# Substitutions in a minibinder against the protease Prp

The target is Prp, a ribosomal processing cysteine protease from Bacillales.

Target sequence: MIYVTIERLALDTPHILSFVVEGHAEFDVKGKDLVCAAVSAISVGTCNSIESLTGVIPIHEMEPGLLDVTIPDSARDNSETWNQVQLIIESMLVMLQTIEQTYGDYITIETIYHKGG

Starting minibinder, 78 residues: NNPNLSRAAIEVLARAILSALERLDGGEDFDEVAEETYDLLYDAYIENGFTDEEYDYITGEAALFLDAFEEALRASAQ

Here is the predicted structure of the unmutated complex.
């Protein structure tokens, strides 16, 4: 089971502050290995795209089965940069949700709110 | 850079990745799936009038996905 957690600021201002992707051991079954590969490529690719396209360097921890990404508060200082970062992360979410539509037994996507929504 | 075109490019990429995943999961040949995935992205680039930057973005992301799929398939064959 893959767990994706998206932290948004608040329900009325749902800016994405961080995301966590955790993979767990069911990857020895054909098909599950491909889903894990897709999710890893989406999430790692998102981190790389944030830096490459906006210049913002995410604060991240990367280990086998764990990617934990936080957007530095300084990215909010420029609204154009902040909006670009938000679009890139929202595209990640669209891609993950697209996979979930077919592979929902292997991936769970959850949203939490920093300000209690 | 047009926000609507950027959203459209992301949607094309997401559909292409899901299609590739389903075909590979179904046992289709990796090289054939990969080639047709890039063909689909090129056709979408022309048809939708994406910018070169959008095209570079979606093909770059697709390459990461296809490399990851190939690695997973190789590991499963052992």
């Amino acid at each position: 089971m893959i767990y994706v957690t998206i932290e948004r600021l608040a329900l009325d201002t749902p800016h994405i502050l961080s995301f966590v992707v955790e993979g767990h051991a069911e990857f020895d079954v054909k098909g599950k290995d491909l889903v894990c590969a897709a999710v890893s490529a989406i999430s790692v690719g998102t981190c790389n795209s944030i830096e490459s396209l906006t210049g913002v360097i995410p604060i991240h921890e990367m280990e086998p089965g764990l990617l934990d990404v936080t957007i530095p508060d300084s990215a909010r200082d420029n609204s154009e940069t902040w909006n670009q970062v938000q679009l890139i992360i929202e595209s990640m979410l669209v891609m993950l949700q697209t996979i979930e539509q077919t592979y929902g037994d292997y991936i769970t996507i959850e949203t939490i709110y920093h300000k209690g929504g | 850079n047009n926000p609507n075109l950027s959203r459209a490019a992301i949607e094309v990429l997401a559909r292409a990745i899901l299609s590739a995943l389903e075909r590979l999961d179904g046992g289709e040949d990796f090289d054939e799936v990969a080639e047709e995935t890039y063909d689909l992205l090129y056709d979408a680039y022309i048809e939708n009038g994406f910018t070169d930057e959008e095209y570079d973005y979606i093909t770059g992301e697709a390459a990461l996905f296809l490399d990851a799929f190939e690695e997973a398939l190789r590991a499963s064959a052992q």

The site on Prp is mostly helical. One stretch runs from acidic D33 through L34, A37, A38, A41, I42 and G45 to S49 and L53. Another presents S91, V94, M95, T98 and T102, followed by Y103 in a loop. The binder's helix 3 lies mainly against the first stretch, and its helix 1 against the second.

All structures and binding effects described here are computed predictions, not laboratory measurements. Each trial makes one substitution in the running best binder, initially the starting design.

Trial 1. A14→L enlarges a helix 1 alanine that rests against the target's M95 and T98. The variant ranks worse. It cannot be placed on Prp with confidence, so crowding by leucine is only a possible explanation.

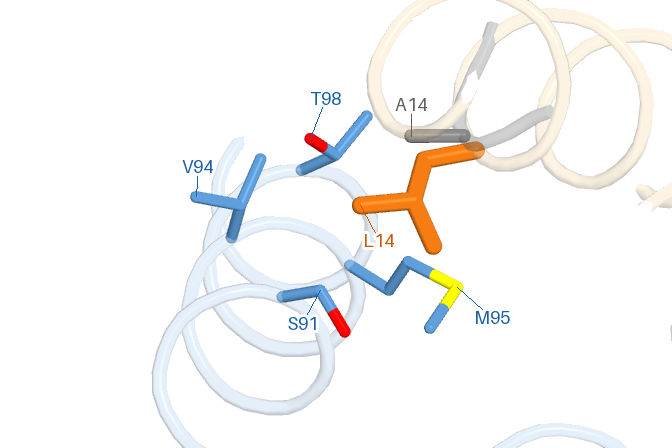
A14→L, overlaid on the earlier pose, with the old side chain gray, the new one orange and target S91, V94, M95 and T98 blue. These views use one predicted model apiece and draw its polar contacts as dashes; only those that persist from model to model count as bonds in the text.

Trial 2. S76→N replaces a helix 3 serine that hydrogen-bonds to target D33. The substitution is predicted to be neutral and is not kept. Asparagine retains the bond and also lies against D33, suggesting that either uncharged polar group does much the same job.

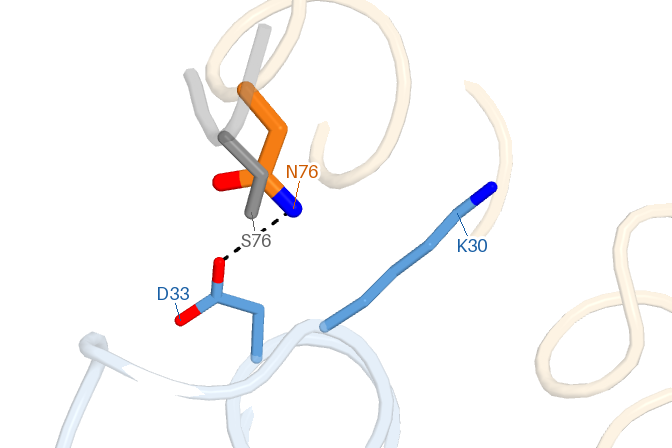
S76→N beside target K30 and D33.

Trial 3. S76→R exchanges that same partner of target D33 for a long, positively charged side chain. Predicted binding is stronger, and this becomes the running best. Arginine forms a salt bridge with D33 and touches target K30. Charge pairing probably explains the gain, although some contacts elsewhere also rearrange.

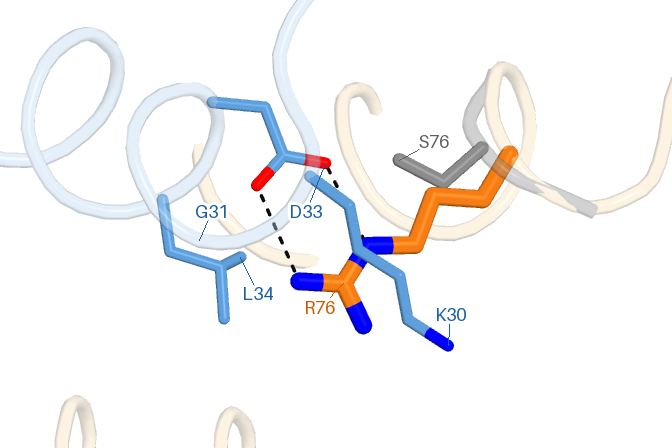
S76→R with target K30, G31, D33 and L34.

Trial 4. Y57→H alters a helix 3 tyrosine that leans on target L53. The modelled interface deteriorates. Histidine only grazes target S49 and L53, so its smaller, more polar ring seems to cover the leucine less well.

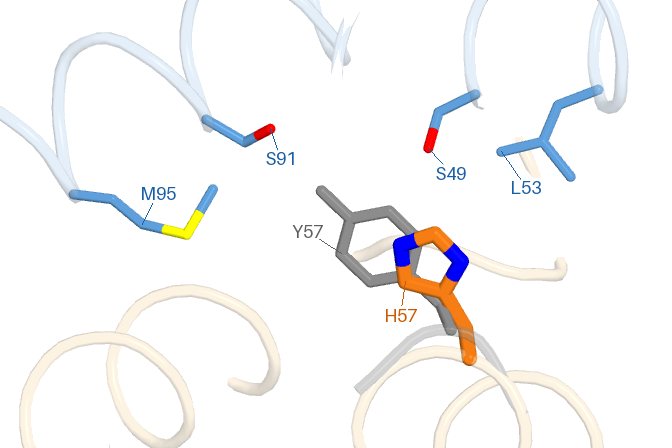
Y57→H near target S49, L53, S91 and M95.

Trial 5. Y57→I puts a branched aliphatic side chain in place of the ring touching target L53. This ranks worse, and tyrosine stays. Isoleucine makes no consistent contact with Prp. Taken with histidine, it suggests that tyrosine's reach matters and hydrophobicity alone is insufficient.

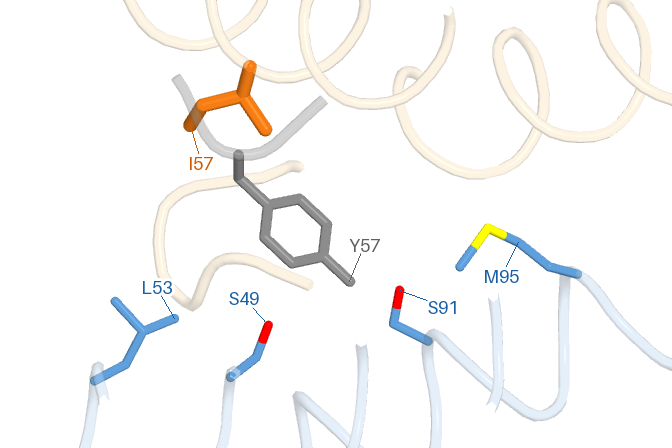
Y57→I near target S49, L53, S91 and M95.

Trial 6. I10→N introduces an amide in helix 1, where isoleucine meets target S91 and V94. The modelled interaction gets weaker. Asparagine merely brushes target S91 and M95, and the binder shifts on the site. The nonpolar isoleucine likely helps to seat this end of the helix.

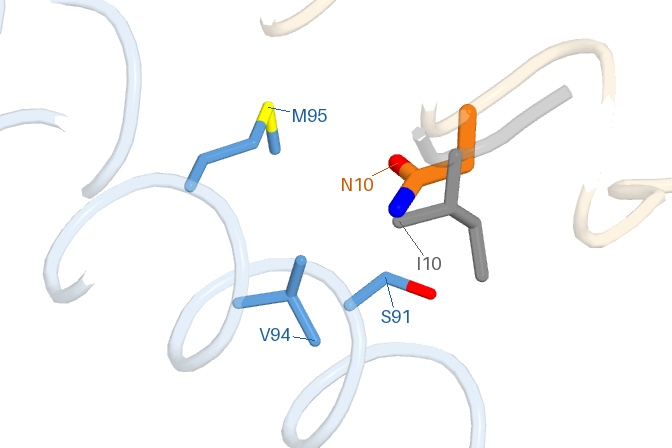
I10→N facing target S91, V94 and M95.

Trial 7. A14→G removes the methyl group that contacts target M95 in the running best. The substitution is predicted to be deleterious. Glycine has only marginal contact with target M95 and T98. Both the lost packing and glycine's poor helix-forming tendency may contribute.

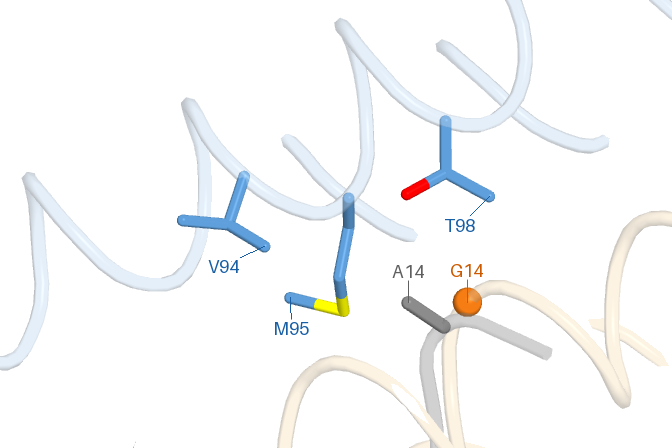
A14→G opposite target V94, M95 and T98.

Trial 8. E61→M replaces a helix 3 glutamate lying against target G45. Predicted binding is far stronger, and methionine is carried forward. It keeps the G45 contact and reaches target I42 and M95, while binder L18 and L21 gain contacts with target T102 and V35, respectively. A flexible nonpolar chain plausibly suits this hydrophobic patch between the target's helices, where burying a carboxylate would be costly.

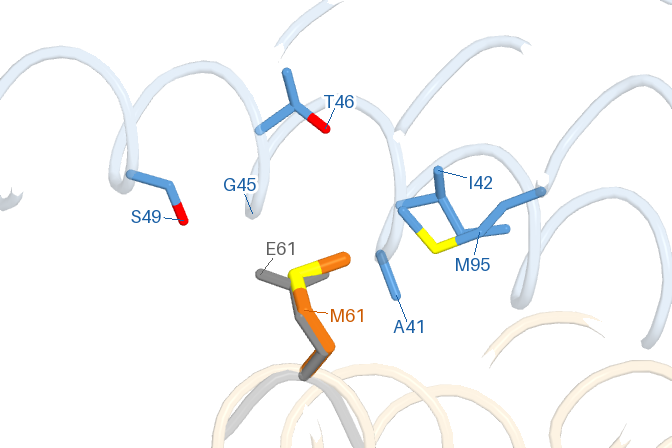
E61→M among target A41, I42, G45, T46, S49 and M95.

Trial 9. A75→R lengthens a helix 3 residue that has no stable contact with Prp. The ranking is essentially unchanged, so alanine remains. Arginine reaches target F27, but this contact may be too peripheral to matter.

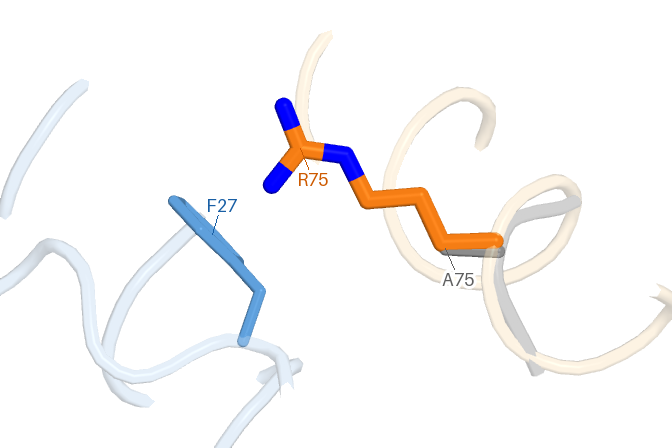
A75→R with target F27.

Trial 10. N2→L changes a loop residue near the binder's N terminus that skims target E80 and Q84. Predicted binding stays about level, and the running best stands. Leucine settles against target L53 and Q84; the contacts do not explain why this brings no gain.

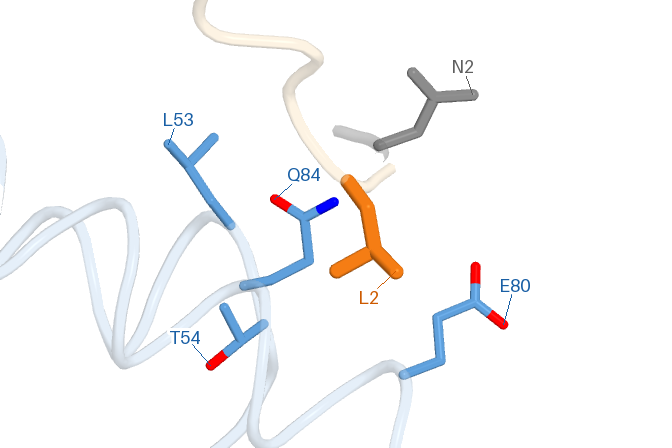
N2→L, with the old binder overlaid on the new pose, near target L53, T54, E80 and Q84.

Trial 11. R76→E reverses the charge of the residue that pairs with target D33 and now also touches target L34. The variant ranks far worse. Glutamate hydrogen-bonds to the backbone of target G31, but the salt bridge is gone. Repulsion from D33 may add to that loss.

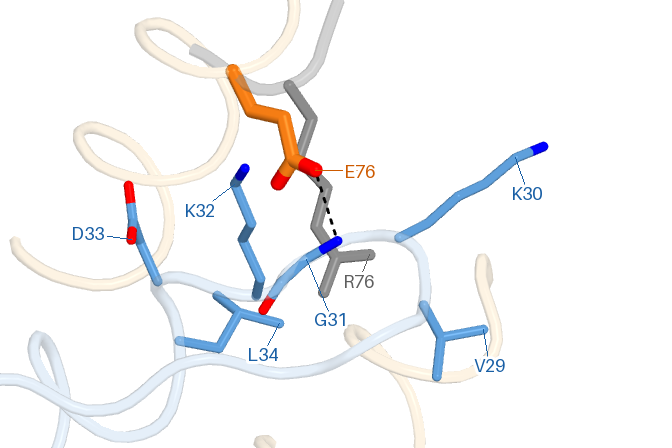
R76→E alongside target V29 through L34.

Trial 12. R76→V offers a short, uncharged side chain in place of the arginine at target D33 and L34. The modelled interaction gets much weaker, and arginine is retained. Valine touches D33 without any polar bond, and binder I17, L18 and L21 lose contacts. Across the variants here, D33 appears to favor a positive partner, tolerate a neutral hydrogen-bonding one, and pair poorly with an acidic or nonpolar one.

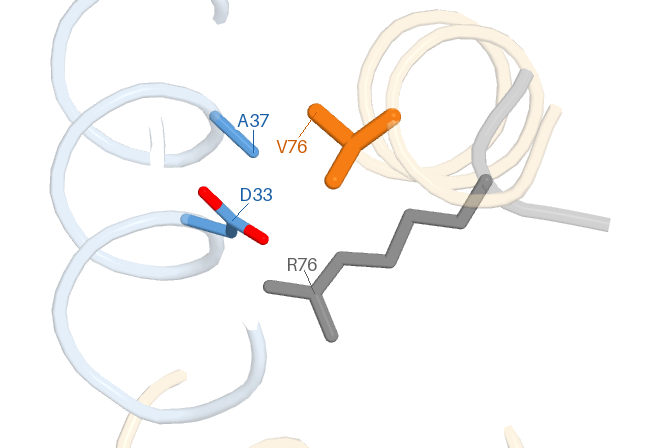
R76→V, with the old binder overlaid on the new pose, near target D33 and A37.

Trial 13. F65→V shrinks a helix 3 phenylalanine that at this stage only grazes target A41. The modelled interface improves, giving a new running best. Valine nestles against target A38 and A41. Among other shifts, binder D25 gains a hydrogen bond to target Y103, while binder M61 loses touch with target I42. A compact side chain may let the helix sit more comfortably on this alanine-rich surface.

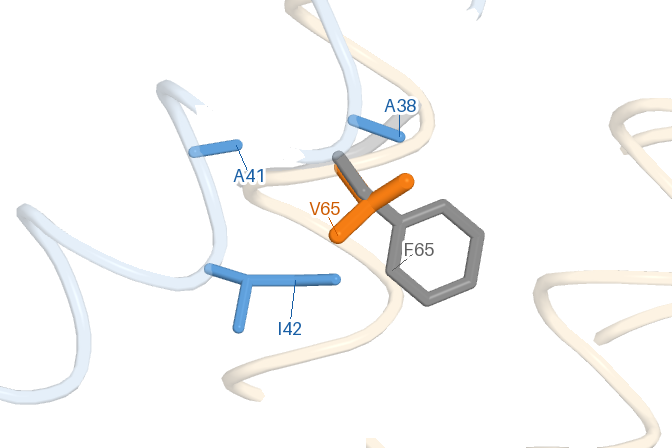
F65→V facing target A38, A41 and I42.

Trial 14. F69→M swaps the helix 3 ring that covers target L34 and A38 for a flexible chain. It ranks about the same and is not adopted. Methionine keeps only the L34 contact. Gains elsewhere, including a hydrogen bond from binder R15 to target Q101, may compensate.

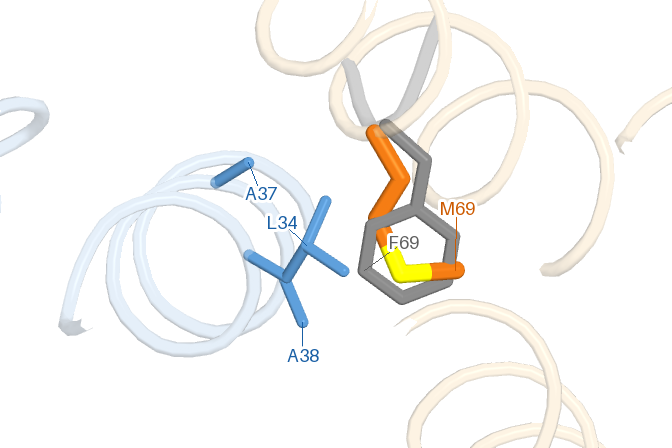
F69→M beside target L34, A37 and A38.

Trial 15. A14→K places a long, charged side chain where alanine now meets target V94, M95 and T98. Predicted binding is weaker. Lysine touches the same residues and some contacts form elsewhere, but binder L18 and E22 lose target T102, and L18 also loses target Y103. Together with leucine and glycine, this suggests a space best suited to a methyl group, and alanine stays.

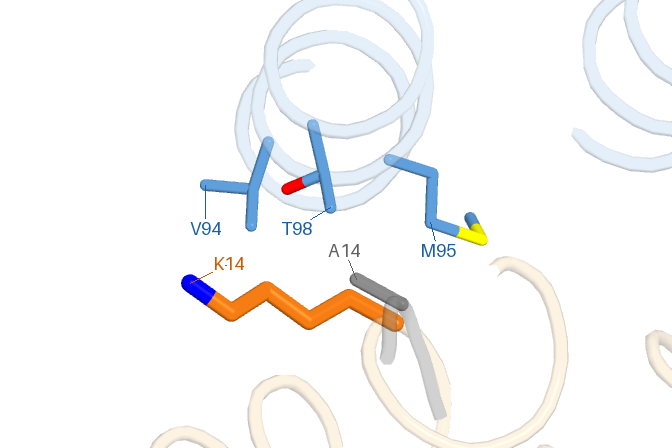
A14→K opposite target V94, M95 and T98.

Trial 16. F69→Y adds a hydroxyl to the ring resting on target L34 and A38. The substitution is predicted to be neutral, leaving phenylalanine in place. Tyrosine preserves both contacts, though binder E22 loses target T102 and binder D25 loses its bond to target Y103. The position seems to accept various large, mostly nonpolar side chains.

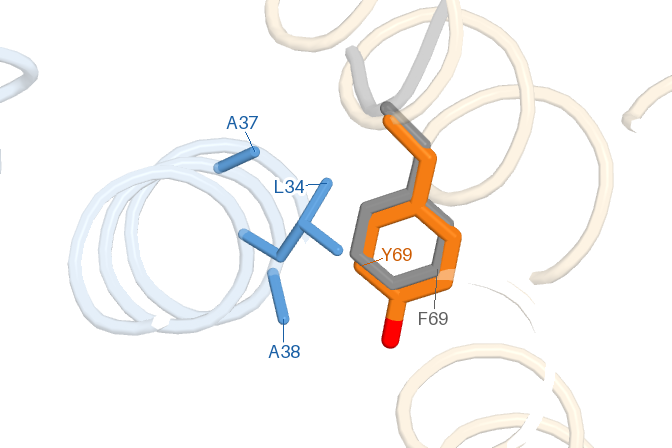
F69→Y beside target L34, A37 and A38.

Trial 17. A72→K replaces a helix 3 alanine in faint contact with target D33, L34 and A37. The modelled interaction is about as strong as before, and lysine is not kept. It lies against D33 and A37 without forming a salt bridge, perhaps because binder R76 already pairs with the aspartate.

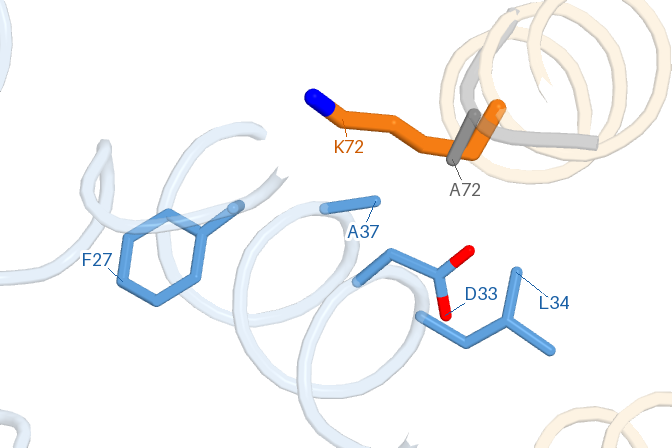
A72→K with target F27, D33, L34 and A37.

The best design overall comes from trial 13 and carries S76→R, E61→M and F65→V. It ranks far better than the start, and its interface is predicted with confidence.

Final sequence: NNPNLSRAAIEVLARAILSALERLDGGEDFDEVAEETYDLLYDAYIENGFTDEEYDYITGMAALVLDAFEEALRARAQ

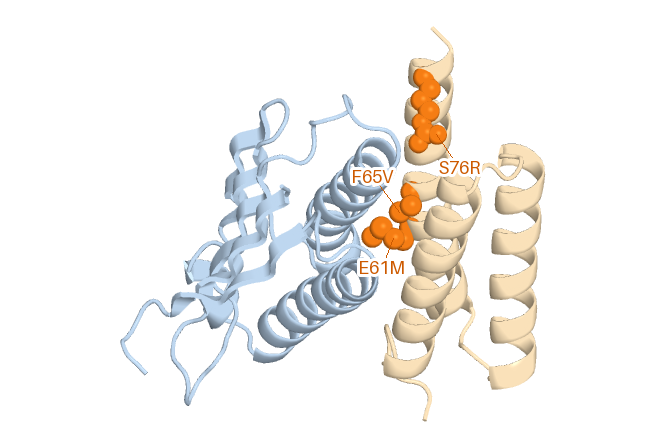
The final complex, with Prp pale blue, the binder pale orange and the substituted side chains M61, V65 and R76 as orange spheres.

On binder helix 3, the predictions favor a flexible hydrophobic residue at 61 against target G45 and M95, a compact one at 65 against target A38 and A41, and arginine at 76 to pair with target D33. Tyrosine at 57 supplies the reach to target L53. Position 69 can cover target L34 with phenylalanine, tyrosine or methionine.

On binder helix 1, they favor nonpolar isoleucine at 10 and alanine at 14, facing the target surface from S91 to T98. Binder L13, I17, L18 and L21 extend the hydrophobic face, and D25 hydrogen-bonds to target Y103, although no trial varies these positions.

The predictions argue against glutamate at binder position 61, a bulky ring at 65, an acidic or nonpolar residue at 76, shorter side chains at 57, a polar amide at 10, and either enlarging or removing the side chain at 14. The extra contacts made from positions 2, 72 and 75 bring no predicted benefit.